Designing a Minibinder for a Bacterial Acyl Carrier Protein

The surface our binder comes to cover is a patch of helices and loops on a bacterial acyl carrier protein, where acidic side chains lie beside hydrophobic ones. The binder is a helical protein of 94 residues.

Here is the target: MNRKEVLEKMAEICKDVFEDESLIITEELSAADVEDWDSLAHMSLVNELGKTFGVTFTLEEVAECTRIGDLLDALMNHLSLTQ

And here is the starting design: SVRDGARTLVRAAKLFVEAGPENVREILKDLQRRLKKALKKARKEGDELAIRLAEAFLGKDPSKGTRFFAETVKAAEESGSEEEAREATLRLPN

Every structure and outcome we discuss is a computed prediction, untested by experiment. Each mutant is built on the working design, the best so far, and compared with it. At the outset, the binder has no reliable predicted placement on the target.

1. We begin with E22T and R25N in the binder's second helix and F69Y in its fourth, none with known contacts. Judged against the working design, they confer diminished predicted binding. This mutant has no reliable placement either, so contacts cannot explain the result, and we keep the starting sequence.

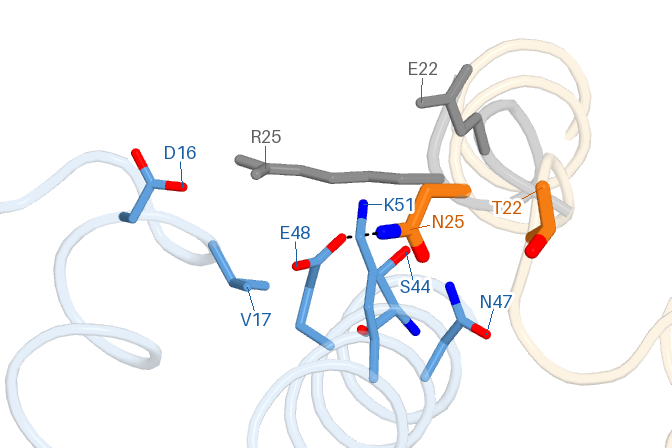
Binder mutations R25N and E22T near target D16, V17, E48 and K51, with old side chains gray, new ones orange and target residues blue. The close-ups each come from a single predicted structure, whose polar contacts are dashed; the text follows the consensus of the predictions, so the two can differ.

2. Next we examine Q32R in helix 2 with P62V and T66V in helix 4, again without contacts to go on. Predicted binding is enhanced, and we keep all three. The binder now settles into place: R32 forms salt bridges with target D36 and D38 and lies against L40. Binder V62 rests on target D38, S39, H42 and T66, and binder V66 on target V62 and A63. Arginine suits the acidic patch and valine offers nonpolar surface, though we cannot divide the credit.

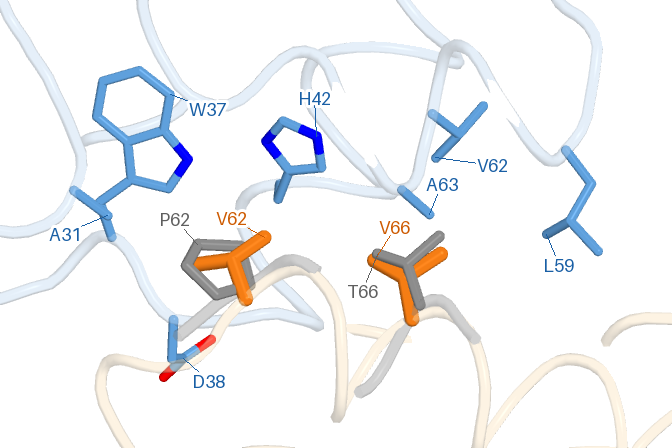
Binder mutations P62V and T66V with target A31, W37, D38, H42, L59, V62 and A63.

3. F16Y adds a hydroxyl to a helix 1 ring that has no lasting contact with the target. Once it is made, the binder is expected to grip more tightly, so it stays. The tyrosine makes no lasting contact either, leaving the gain unexplained.

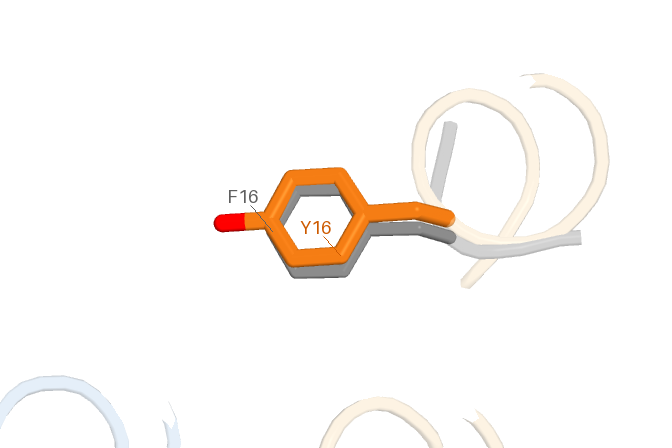
Binder mutation F16Y, with no target residue near enough to draw.

4. Now take E22Y, L28V and L35F, all in helix 2. L28 rests on target M43 and S44, while E22 grazes target K51 and L35 grazes target L40. In this mutant the modelled interaction is weakened, and we set it aside. The new rings still only graze their neighbours, and V28 meets target L40 and S44 but misses M43. Binder G59 gains a backbone hydrogen bond to target S39, but binder R25 loses contacts with target D16 and V17, and R32 its bridge to D36. Valine may be too short here, though it is not tested alone.

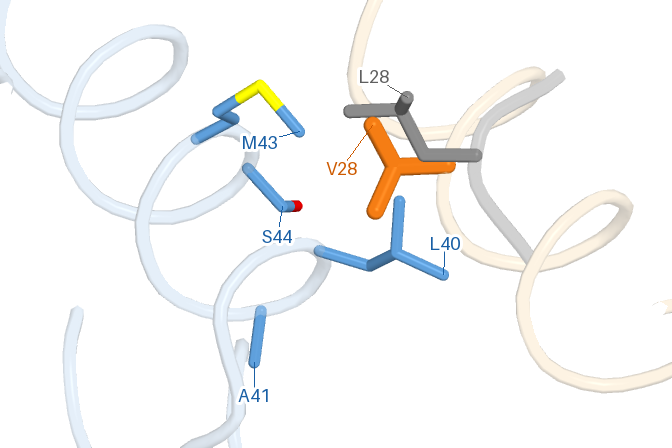
Binder mutation L28V with target L40, A41, M43 and S44.

5. K40R, K41E and K44E replace helix 2 lysines that do not engage the target. Compared with the working design, they confer improved predicted binding, and we carry them forward. The replacements do not engage it either. Making the binder more negative is hardly an obvious way to attract an acidic target, so the benefit may lie within the binder's own helix.

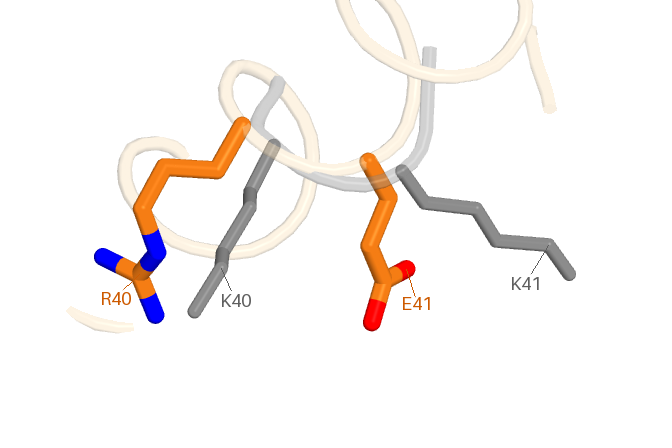
Binder mutations K40R and K41E, with no target residue within drawing range.

6. Here we examine G59S and V62P. Binder G59, in a loop, brushes target D38 and S39, and binder V62 sits against D38, S39 and H42. Predicted binding is greatly diminished, and the pair is dropped. The binder no longer has a dependable placement. Both mutations restrict the backbone near target S39, and either could be responsible.

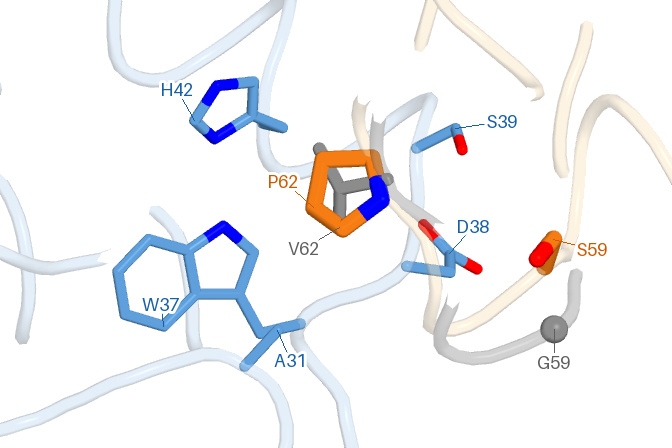
Binder mutations V62P and G59S with target A31, W37, D38, S39 and H42.

7. V17Q puts a polar side chain at a helix 1 position with no persistent target contact. With it, the binder should grip more tightly in the model, and we adopt it. Q17 stays clear of the target, but binder Y16 and V66 now lean on target L59, while binder R67 loses a salt bridge to target E60. A small shift that improves hydrophobic packing may be the reason.

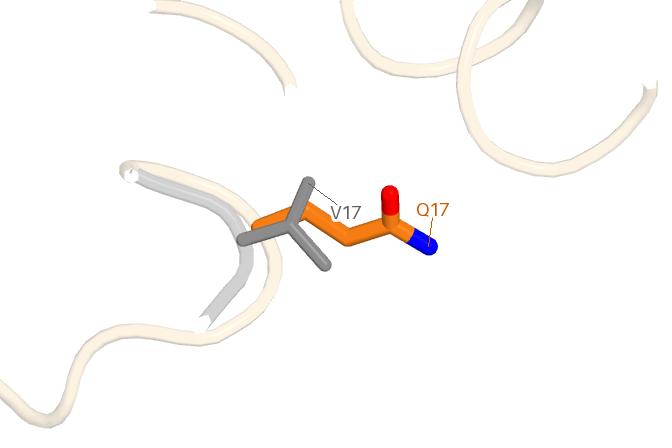
Binder mutation V17Q, with no target residue close enough to appear.

8. We turn to Y16R and A56V. Y16 lies on target L59, and A56, in helix 3, skims target S39. The predicted interaction is weakened, so neither is retained. R16 leaves L59, and V56 still only skims S39. Binder R67 regains target E60, but R25 loses contacts with target D16 and V17, and binder K60 its packing on target A31. An aromatic ring plausibly suits leucine better than a charge does, although A56V may contribute.

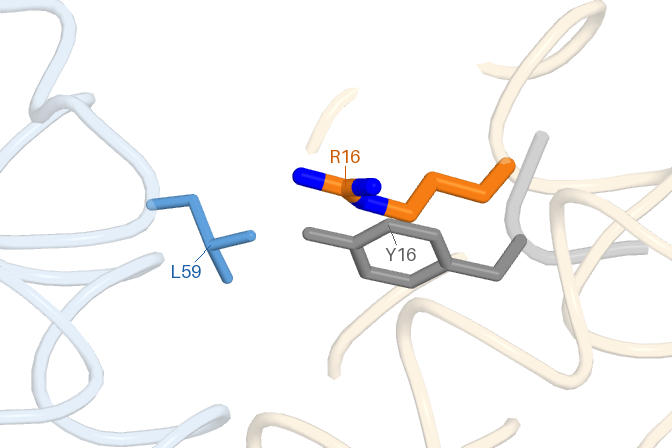
Binder mutation Y16R beside target L59.

9. Now G59S comes alone, at the glycine that brushes target D38 and S39. Set against the working design, it confers greatly diminished predicted binding and is discarded. The new residue hydrogen-bonds to target S39 through its backbone, and binder K60 reaches target W37. Yet binder Y16 leaves target L59, R25 leaves target V17, and R32 loses its hydrogen bond to D36. In this sequence, the local gain seems to cost contacts farther away.

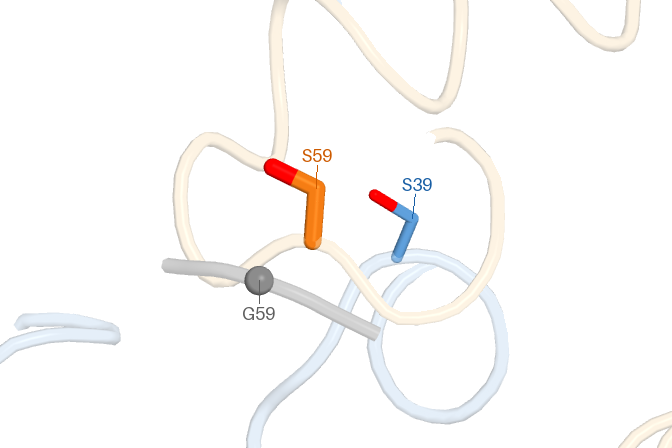
Binder mutation G59S beside target S39.

10. We also examine V62P alone, replacing the valine that meets target D38, S39 and H42. Predicted binding falls sharply, and the valine stays. Proline touches target A31, D38 and H42, and its backbone bonds to S39, but binder R32 lets go of D36 and K60 no longer rests on A31. The rigid ring probably alters how helix 4 and the preceding loop are seated. This suggests that P62V mattered in mutant 2.

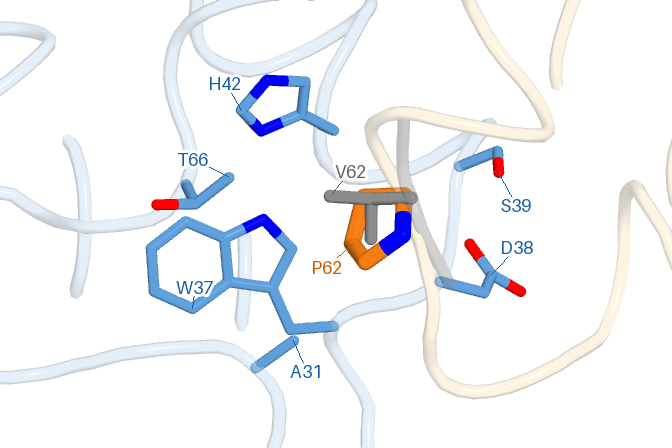
Binder mutation V62P with target A31, W37, D38, S39, H42 and T66.

11. Consider R25K, L31V and R32K in helix 2. R25 pairs with target D16, bonds to its backbone and lies against V17 and E48. L31 covers target L40, and R32 engages D36, D38 and L40. Once these mutations are made, the binder is predicted to grip far more loosely, and we leave them behind. K25 keeps only its salt bridge, K32 loses D36, and V31 scarcely reaches L40. Binder F57 also loses its hydrogen bonds to target S39, and V66 its contact with M43. Lysine keeps the charge but lacks arginine's broad hydrogen-bonding head, which likely matters alongside the shorter reach of valine.

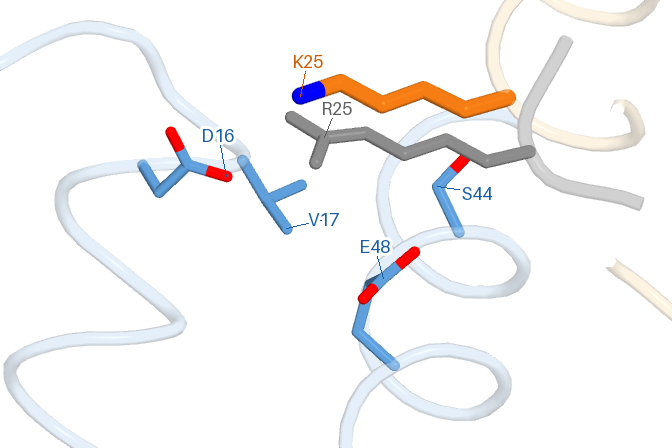
Binder mutation R25K with target D16, V17, S44 and E48.

12. Next come E22R and V66T. E22 by now forms a salt bridge with target K51, and V66 nestles among target M43, L59, V62 and A63. In this mutant the computed interaction is greatly weakened, so we keep the working design. R22 only grazes K51, and binder T66 loses M43. Despite some new packing elsewhere, binder R32 releases target D36 and F57 loses a hydrogen bond to S39. Like charges facing each other and a hydroxyl in a hydrophobic patch are both plausible causes.

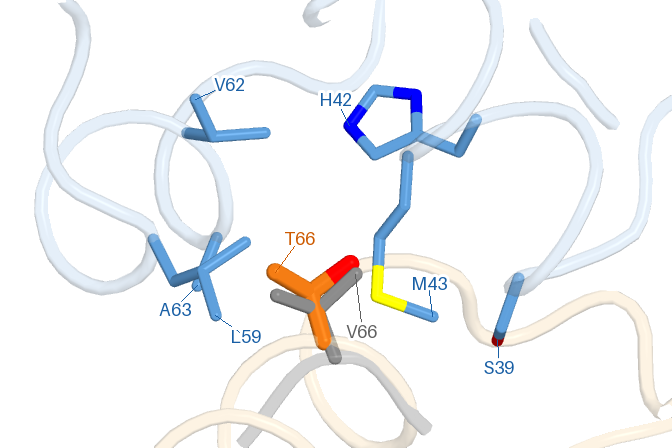
Binder mutation V66T with target S39, H42, M43, L59, V62 and A63.

13. Now we have P21Y in helix 2, with S63H and G65K in helix 4. P21 rests on target K51 and bonds through its backbone to N47, S63 bonds to the backbone of target A63, and G65 brushes target S39. Relative to the working design, the trio confers much poorer predicted binding and is not kept. No trustworthy placement remains. Each replacement is bulkier, so crowding is a reasonable guess.

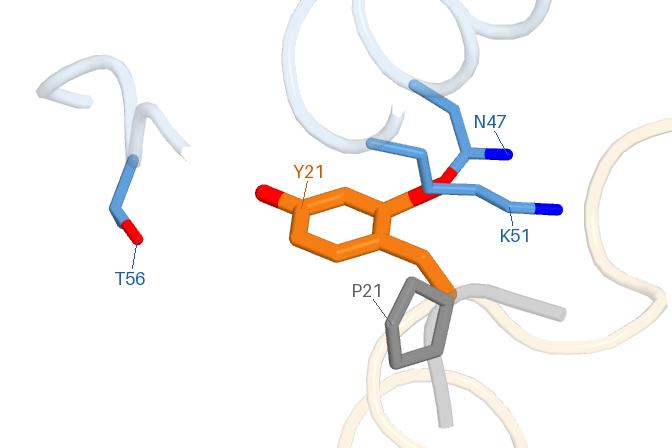
Binder mutation P21Y with target N47, K51 and T56.

14. Here we examine L28P, R32P and K60S. L28 lies on target M43 and S44, R32 engages D36, D38 and L40, and loop residue K60 hydrogen-bonds to the backbone of target A31, V34, E35 and W37. Predicted binding is severely diminished, and we discard the set. Again the binder cannot be placed reliably. The prolines probably disrupt helix 2, and serine is likely too short to replace the lysine.

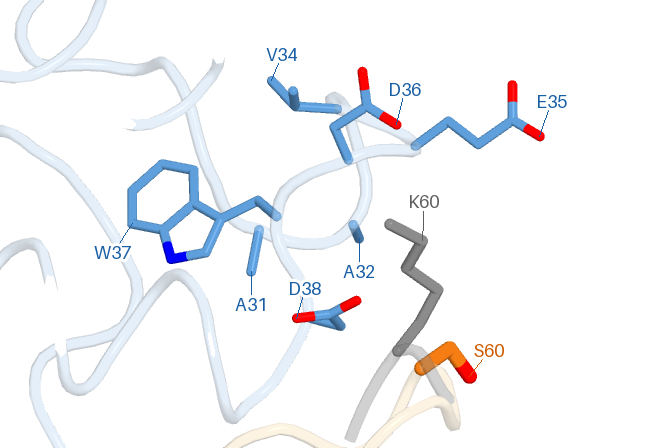
Binder mutation K60S with target A31, A32, V34, E35, D36, W37 and D38.

15. S1G, at the binder's N terminus, and L9I, in helix 1, change residues with no regular target contact. Once they are made, the predicted grip is tighter, and both join the working design. Neither new residue engages the target, so the interface offers no explanation.

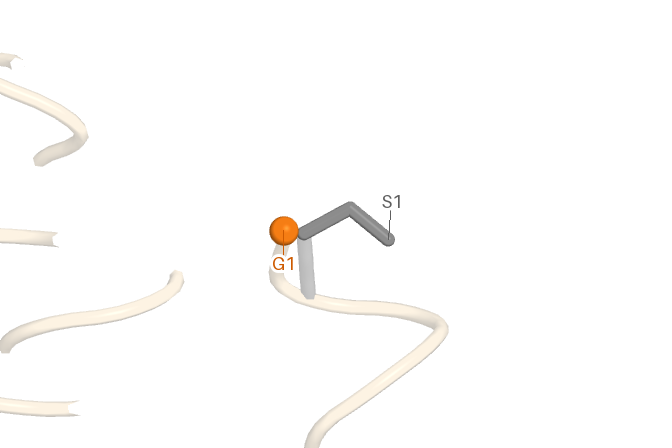
Binder mutation S1G, with no target residue near enough to show.

16. We return to G59S, now with E77K in helix 4. G59 still brushes target D38 and S39, and E77 makes no stable contact. The modelled interaction is roughly preserved, and the working design stands. S59 gains a backbone hydrogen bond to target S39 while binder F57 loses its own, along with its contact with L40. Binder Y16, K60 and V62 add packing on target M43, W37 and T66, respectively. Serine's earlier penalty thus seems to depend on context, whether through E77K or the newly adopted S1G and L9I.

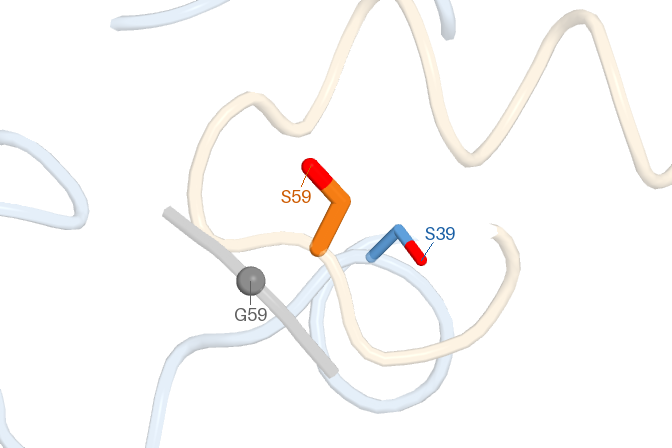
Binder mutation G59S next to target S39.

Our best design is mutant 15, which carries S1G, L9I, F16Y, V17Q, Q32R, K40R, K41E, K44E, P62V and T66V. Its predicted binding is far better than the start's, and its interface is modelled with confidence.

Here is its sequence: GVRDGARTIVRAAKLYQEAGPENVREILKDLRRRLKKALREAREEGDELAIRLAEAFLGKDVSKGVRFFAETVKAAEESGSEEEAREATLRLPN

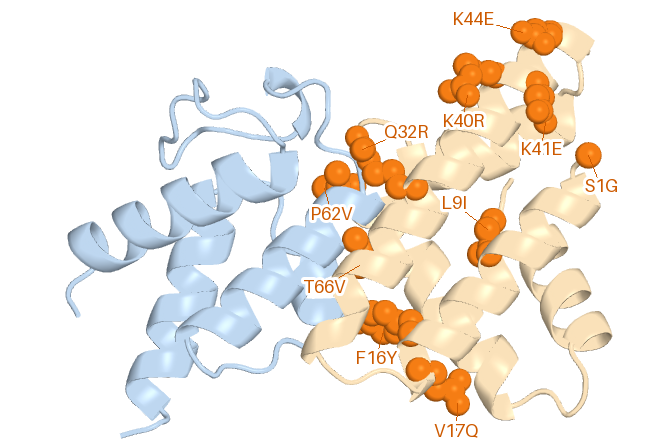
The final complex, with the target pale blue, the binder pale orange and side chains that differ from the start as orange spheres.

So what does this target want? The predictions favor long basic side chains on its acidic patches: binder R25 at target D16, R32 at D36 and D38, and K60 along the loop backbone around V34 to W37. Target K51, conversely, appears to suit an acidic partner at binder position 22.

They also favor hydrophobic cover for target L40, M43 and L59, supplied by binder Y16, L28, L31, F57, V66, F69 and A70. Around target S39, they favor the backbone hydrogen bonds of binder F57, valine at 62 and, as the safer choice, glycine at 59.

The clearest thing to avoid is proline at binder position 62. Evidence from combined mutations also argues against prolines within helix 2, shorter replacements for the arginines and leucines, a polar residue at 66, and bulk at 21, 63 and 65. Positions away from the interface deserve attention too, since several predicted gains arise there.